# Side-chain chemistry at a minibinder interface with a GNAT family acetyltransferase

This site on a GNAT family acetyltransferase poses a mixed chemical problem: a binder must cover nonpolar side chains while accommodating acidic and basic groups that are costly to bury unpaired. Here an 88-residue minibinder is edited against it. All structures and binding outcomes are computational predictions, untested by experiment.

Target sequence: MRIREATADDAQTVKDELLVPGFRETAAVAPEYSELDEEGVADAGIDRWLGDDDRVLFVAEADDSLAGYVSGGRHDSPTIYARGPYANVDGLYVKPALRRDGLADRLLDRFEAWAAEWGCEHVGVSAHVENGAALALYDDRYERTYVSYRGRLGDE

Starting binder sequence: RESILDVLYEEGFVPQNPSQEALAEDIVKALLPEGLDVEKAKAEFKKAAADYAFANPGHADFLDQLASFLFSEGSEERYREIIRRLQR

Here is the predicted structure of the unmutated complex.
């Protein structure tokens, strides 16, 4: 099992085997605000993480198979804050059959190393409050900082 | 050159946390190549929003808020002003 940057040749495989299943798994946990748009599913891809030095997508590869991915980017803080540059995880997914080997942690370690090379002082990620698996992983690695709230206002 | 987030703040769009900051920055960065062409920018926004919402579906409503800020009826000059400042 090795972790490497994705290339354009990976795009369809990452979409079909990692992005779509990951989206569906997350949406199933938090359906109220994660309704699928079939046109959006058809349009989605990874090209944005491939063509920008400030973004990256790493895949975990075993032989000819992809086991998981992490994507994210580097950001400067707004100048009204004293905090320095930071990285943010955009997506993370490991195939269910391969979750027993700490692969998500290894993907995050690789992403953090990438962010550190750029001089990032912090790394952040968000997950839906009902996504217990993601919250367990992130609570073990990071501290909770912000909470977002939403309420429905009658018929919209 | 002005940062994307500082320009958004000055124009009245203030993300509530670093995750929203990151997403707003990434989306606006994706629009820069379309320049002042609002219709191309709207099309690119839709594509970029799909990519990021697909990666993390919990961001969809924030993406809708950003779209409303940039492209709602009467907002087209705001979009152009933001782009002009970022491309100076």
């Amino acid at each position: 099992m090795r972790i490497r940057e994705a290339t354009a040749d990976d795009a369809q495989t990452v979409k079909d085997e990692l992005l779509v299943p990951g989206f569906r798994e997350t949406a199933a946990v938090a359906p109220e605000y994660s309704e699928l748009d079939e046109e959006g599913v058809a349009d989605a891809g990874i090209d944005r993480w491939l063509g920008d030095d400030d973004r990256v997508l790493f895949v975990a590869e075993a032989d000819d198979s992809l086991a998981g991915y992490v994507s994210g980017g580097r950001h400067d803080s707004p100048t009204i804050y004293a905090r320095g540059p930071y990285a943010n995880v955009d997506g993370l997914y490991v195939k269910p059959a391969l979750r027993r080997d700490g692969l998500a942690d290894r993907l995050l370690d690789r992403f953090e190393a990438w962010a550190a090379e750029w001089g990032c002082e912090h790394v952040g990620v968000s997950a839906h409050v009902e996504n217990g698996a993601a919250l367990a992983l992130y609570d073990d690695r990071y501290e909770r900082t912000y909470v977002s709230y939403r309420g429905r206002l009658g018929d919209e | 050159r002005e940062s994307i987030l500082d320009v958004l703040y000055e124009e009245g769009f203030v993300p509530q946390n670093p995750s929203q900051e990151a997403l707003a920055e990434d989306i606006v960065k994706a629009l820069l190549p379309e320049g002042l062409d609002v219709e191309k920018a709207k099309a690119e926004f839709k594509k970029a929003a799909a990519d990021y919402a697909f990666a993390n579906p919990g961001h969809a409503d924030f993406l809708d808020q950003l779209a409303s800020f940039l492209f709602s009826e009467g907002s087209e000059e705001r979009y152009r002003e933001i782009i002009r400042r970022l491309q100076r």

Each variant is compared with the parent sequence, the best design up to that point. Edits always refer to the binder and are carried forward only where stated.

## The polar contacts of helices 2 and 3

Glu21Pro replaces a helix 2 glutamate that forms a salt bridge with target Arg83, hydrogen-bonds to Tyr86 and rests against Pro78. The variant is likely a far poorer binder than the parent sequence. No reliable pose emerges, plausibly because proline removes the carboxylate and strains the helix.

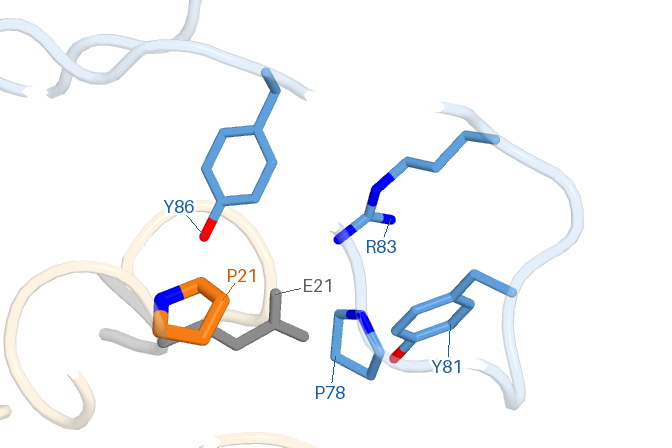
Glu21Pro is shown with the old side chain in gray, the new one in orange, and target Pro78, Tyr81, Arg83 and Tyr86 in blue. Only one of the repeated predictions is pictured each time, with dashes for its possible hydrogen bonds; the text goes by what most predictions agree on, which may be fewer bonds.

Asp26Tyr removes a salt bridge to target Arg55, while Lys47Trp and Ala55His replace residues that graze target Arg48 and the Trp49 region, respectively. So edited, the binder is predicted to bind much less readily. Its placement is uncertain, and the added rings may crowd the interface.

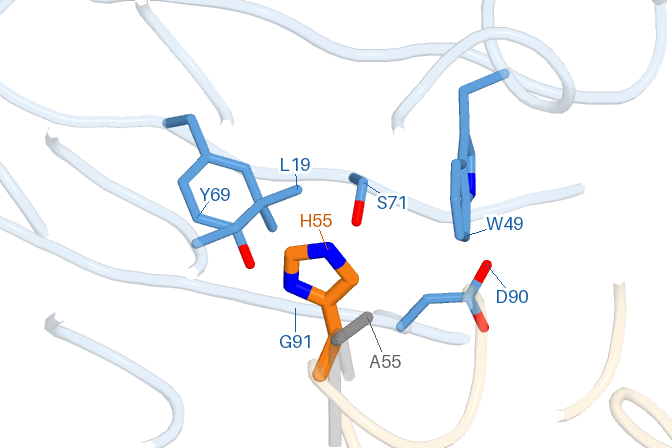
Ala55His is overlaid on the parent pose near target Trp49, Tyr69 and Asp90.

Lys29Arg alters the partner of target Asp52 and Asp54, and Tyr52Arg replaces a ring that contacts target Trp49 and Asp90 and hydrogen-bonds to Arg55. With both included, the binder is expected to fall far short of the parent sequence. No dependable complex results. Losing the ring and adding positive charge near target Arg55 may contribute, though neither edit is isolated.

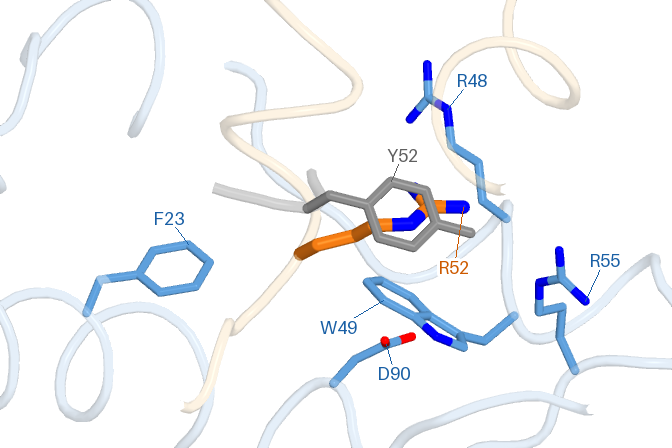
Tyr52Arg is shown with target Arg48, Trp49, Arg55 and Asp90.

## The Thr79 loop and the hydrophobic patch

Asp6Leu removes hydrogen bonds to target Thr79, and His59Gln changes a residue that skims target Ser126. Alongside them, Phe54Tyr adds a hydroxyl to a helix 3 ring lying against the target's hydrophobic patch of Leu19, Val20, Phe23, Val41 and Ala44. With these edits, the complex is predicted to form much less readily. The pose is unresolved; lost hydrogen bonds and a buried hydroxyl are both possible costs.

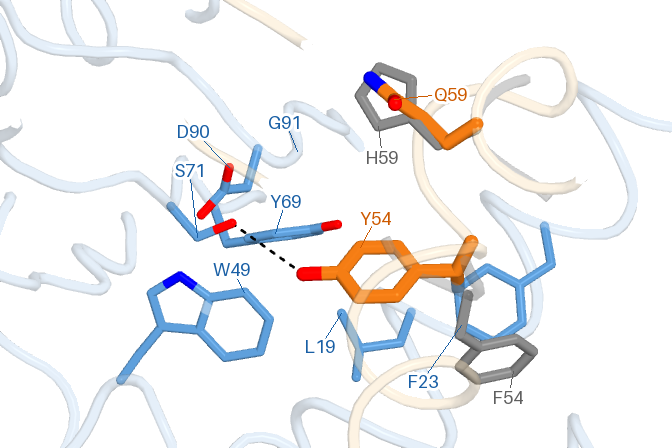
Phe54Tyr and His59Gln appear with target Leu19, Phe23, Trp49 and Asp90.

Asp6Gln alone changes the helix 1 aspartate that hydrogen-bonds to the backbone and side chain of target Thr79. This variant is likely a poorer binder than the parent sequence. It cannot be placed reliably, but the result suggests that this loop prefers a short carboxylate to a longer amide.

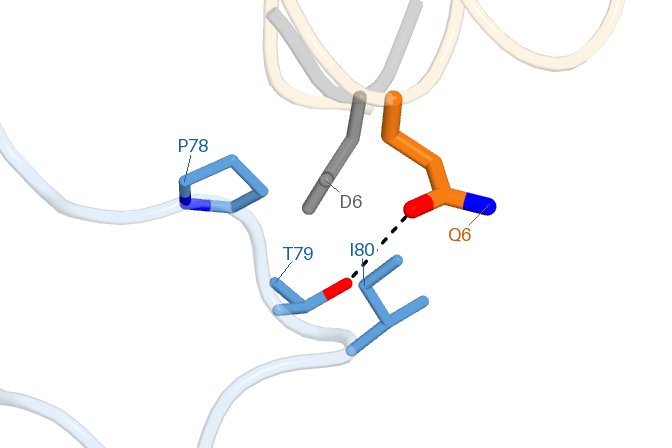
Asp6Gln is shown beside target Pro78, Thr79 and Ile80.

Phe54Leu exchanges the ring on the hydrophobic patch for a smaller aliphatic group. The binder is now predicted to bind more readily. Leucine reaches the same target residues, and binder His59 gains contact with target Asp90, so reduced bulk may let the binder settle closer. The edit joins the parent sequence.

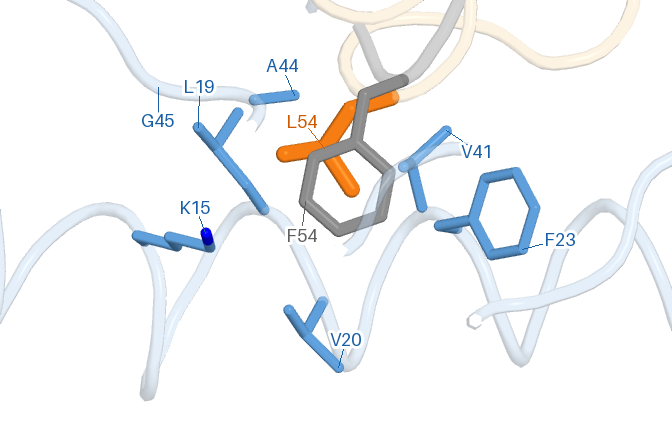
Phe54Leu is shown among target Leu19, Val20, Phe23, Val41 and Ala44.

## The strand bearing Asn88 and Asp90, and its surroundings

His59Tyr enlarges the helix 4 residue resting on target Asp90. With it included, the binder is expected to track the parent sequence closely. Tyrosine adds hydrogen bonds to target Asn88 and Asp90, which perhaps only repay the cost of displacing water. The edit is not retained.

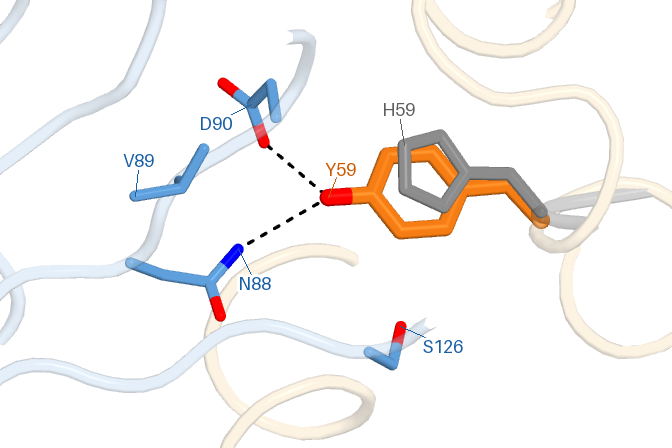
His59Tyr appears with target Asn88, Val89, Asp90 and Ser126.

Ala22Ser alters a residue against target His75 and Asn88, Asp26Ser removes the charge paired with target Arg55, and Leu54Ala truncates the side chain on the hydrophobic patch. After these edits, the modelled complex forms far less readily. The serines hydrogen-bond to target Asn88 and Arg55, respectively, but the alanine reaches only target Leu19 and Phe23. Lost packing and charge pairing probably outweigh the new bonds.

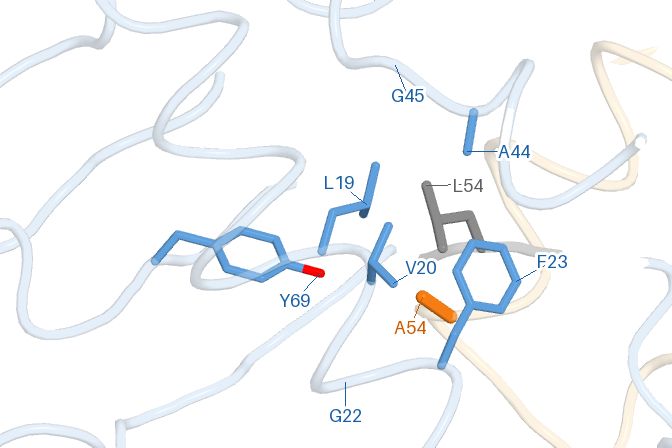
Leu54Ala is shown with target Leu19, Val20, Phe23 and Ala44.

Asn17Leu changes a loop residue touching target Tyr146, Ala22Thr adds a branch beside target His75 and Asn88, and Glu44Gln neutralizes a partner of target Arg48. The variant is likely a much poorer binder than the parent sequence. Without a trustworthy pose, crowding and the lost salt bridge remain conjectures.

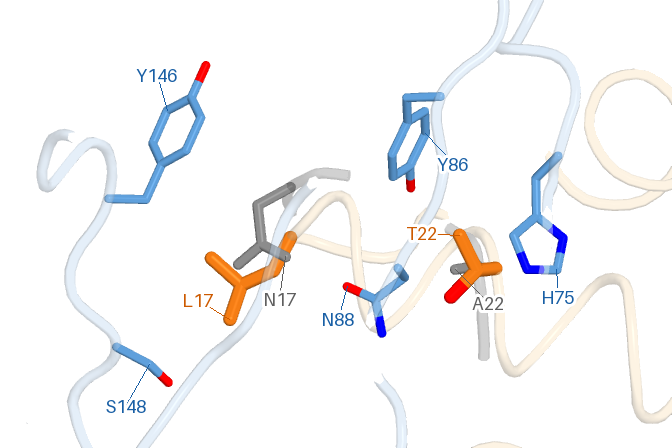
Ala22Thr and Asn17Leu appear with target His75, Tyr86, Asn88 and Tyr146.

Leu54Phe returns the ring to the hydrophobic patch, and Ile82Leu changes a helix 5 residue with no persistent target contact. The binder is now predicted to bind less readily. Phenylalanine covers the same patch, but binder His59 loses contact with target Asp90. This mirrors Phe54Leu and suggests that the ring is responsible, although Ile82Leu may contribute.

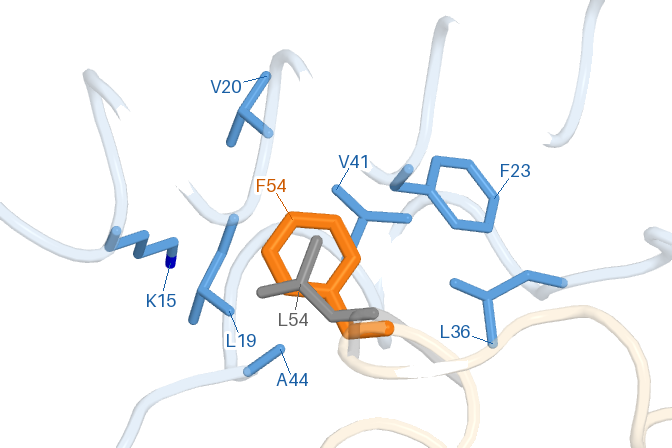
Leu54Phe is shown among target Leu19, Val20, Phe23, Val41 and Ala44.

## The target's arginines and neighboring surfaces

Glu25Arg replaces a hydrogen-bond partner of target His75, Asp26Leu removes the salt bridge to target Arg55, and Ala48Leu enlarges a residue against target Arg48. With these included, the binder is expected to underperform the parent sequence badly. No pose is well supported; trading acids for a cation and a hydrocarbon may suit the nearby arginines poorly.

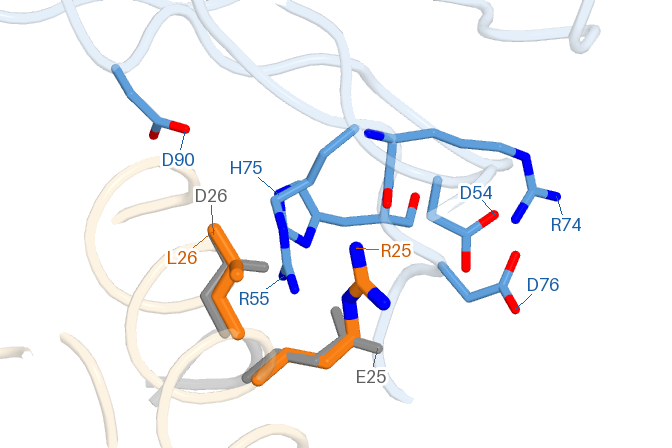
Asp26Leu and Glu25Arg are overlaid on the parent pose near target Arg55, Arg74, His75 and Asp90.

Asn56Leu replaces a loop residue in marginal contact with target Thr26, Asp90 and Ser126, while Asp61Thr removes a salt bridge to target Arg150. With both changes, the complex is predicted to form less readily. Leucine meets target Asp90 through packing and a backbone hydrogen bond, and threonine hydrogen-bonds to target Arg150. These gains may not offset losing the ion pair and the contact of binder His59 with target Asp90.

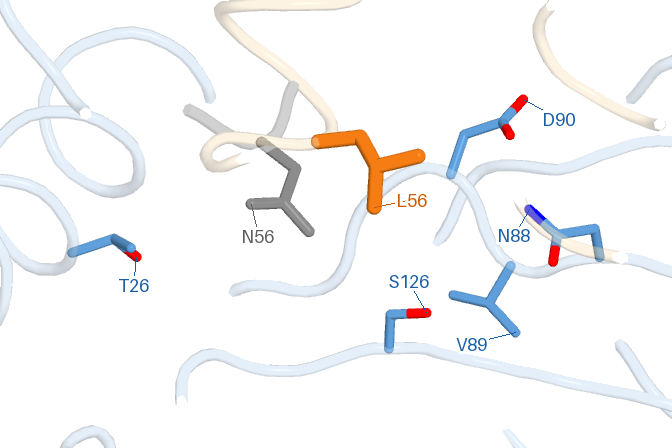
Asn56Leu is shown with target Thr26, Asn88, Asp90 and Ser126.

Ser3Lys changes a residue with no lasting target contact, Glu25Gln neutralizes the partner of target His75, and Ala30Asp places an acid where alanine only brushes target Arg48. The binder is now predicted to bind more readily. The lysine and glutamine hydrogen-bond to the backbones of target Ser77 and Asp76, respectively. The new aspartate pairs with target Arg48 and Arg55 despite nearby Asp52, while binder Asp26 switches from target Arg55 to His75. Better charge matching is plausible, but no edit is isolated. All three join the parent sequence.

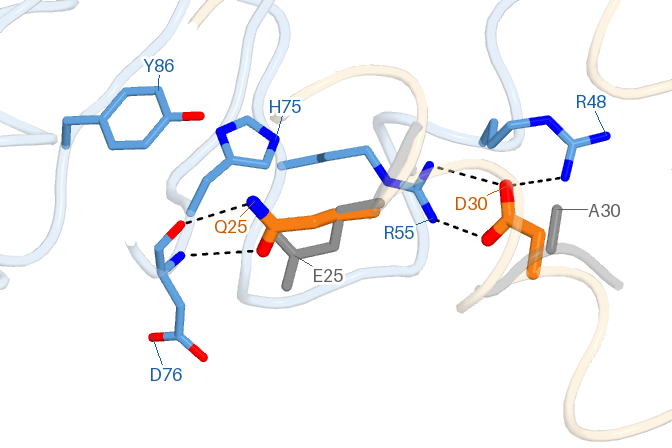
Glu25Gln and Ala30Asp appear with target Arg48, Arg55, His75 and Asp76.

## The hydrophobic patch and adjoining polar face

Leu54Ile moves the branch point of the side chain that now touches target Lys15 as well as the hydrophobic patch. With this edit included, the binder is expected to underperform the parent sequence. Isoleucine gains target Leu36 but loses Lys15 and Val41, and binder Pro57 and Gly58 lose target Tyr33. Because the two side chains are isomers, shape is the likely cause.

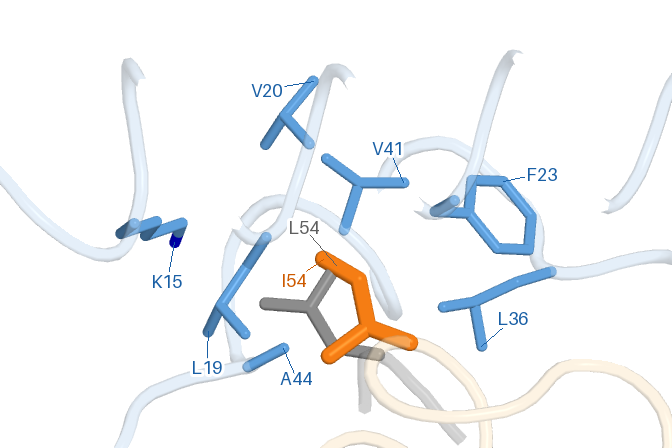
Leu54Ile is shown with target Lys15, Leu19, Phe23, Leu36 and Val41.

His59Tyr again changes the residue on target Asp90, now with Ala60Lys at a position that grazes target Leu36. With this pair, the complex is predicted to form more readily. Tyrosine hydrogen-bonds to target Asn88 and Asp90 as before, while lysine finds no stable partner. His59Tyr alone is neutral in an earlier background, and the contacts do not explain the difference. Both edits join the parent sequence.

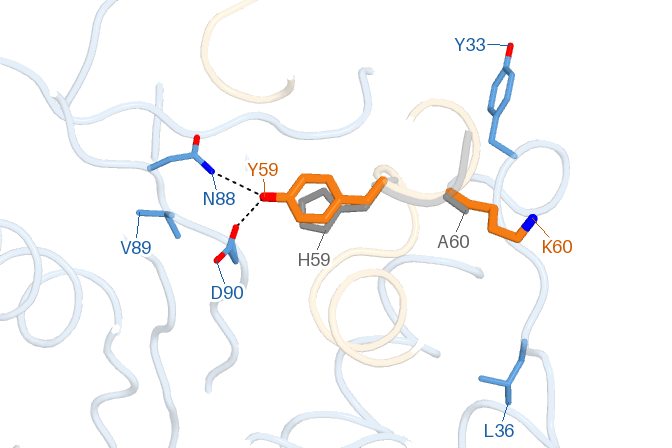
His59Tyr and Ala60Lys appear with target Tyr33, Leu36, Asn88 and Asp90.

Ser19Gln and Asp26Thr replace hydrogen-bond partners of target Asn88 and His75, respectively, and Asp30Ile removes the acid paired with target Arg48 and Arg55. The variant is likely a far poorer binder than the parent sequence. Glutamine and isoleucine make only glancing contacts, threonine leans on target Arg55, and binder Asp51 loses contacts with target Gly45, Arg48 and Trp49. The edits probably weaken a shared polar network.

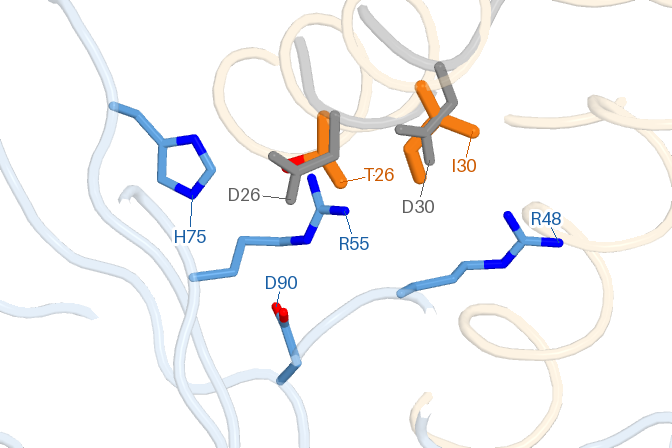
Asp26Thr and Asp30Ile are shown with target Arg48, Arg55, His75 and Asp90.

## The whole interface

The best design carries Ser3Lys, Glu25Gln, Ala30Asp, Phe54Leu, His59Tyr and Ala60Lys. Its interface is modelled with confidence, and it is predicted to bind far better than the starting design.

Final binder sequence: REKILDVLYEEGFVPQNPSQEALAQDIVKDLLPEGLDVEKAKAEFKKAAADYALANPGYKDFLDQLASFLFSEGSEERYREIIRRLQR

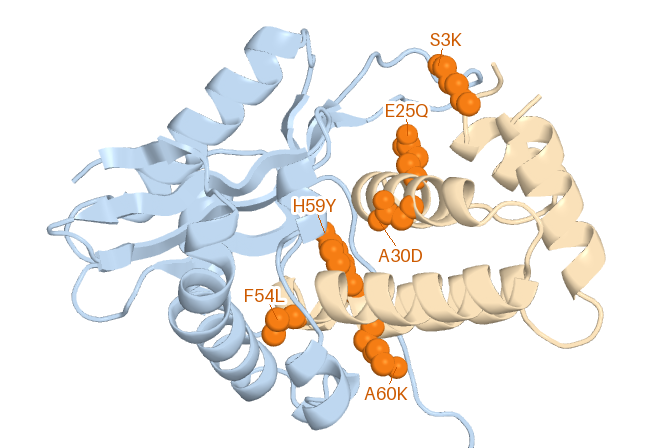
The final complex shows the target in pale blue and the binder in pale orange, with side chains that differ from the start as orange spheres.

On the hydrophobic patch, the predictions favor leucine at binder position 54 over phenylalanine or isoleucine. Single edits also support keeping binder Asp6 against target Thr79, and Glu21 rather than proline against target Arg83 and Tyr86.

Evidence from combined edits is less specific. It favors acids at binder positions 26, 30, 44 and 61, facing target His75, Arg55, Arg48 and Arg150, along with small residues at positions 22, 48 and 55 and binder Tyr52 against target Trp49. The favored design also uses binder Lys3 and Gln25 to engage the target backbone, and Tyr59, accompanied by Lys60, to reach target Asn88 and Asp90.

The predictions discourage proline within helix 2, added bulk at the small interface positions, and removing acids that face arginines, even when new hydrogen bonds take their place.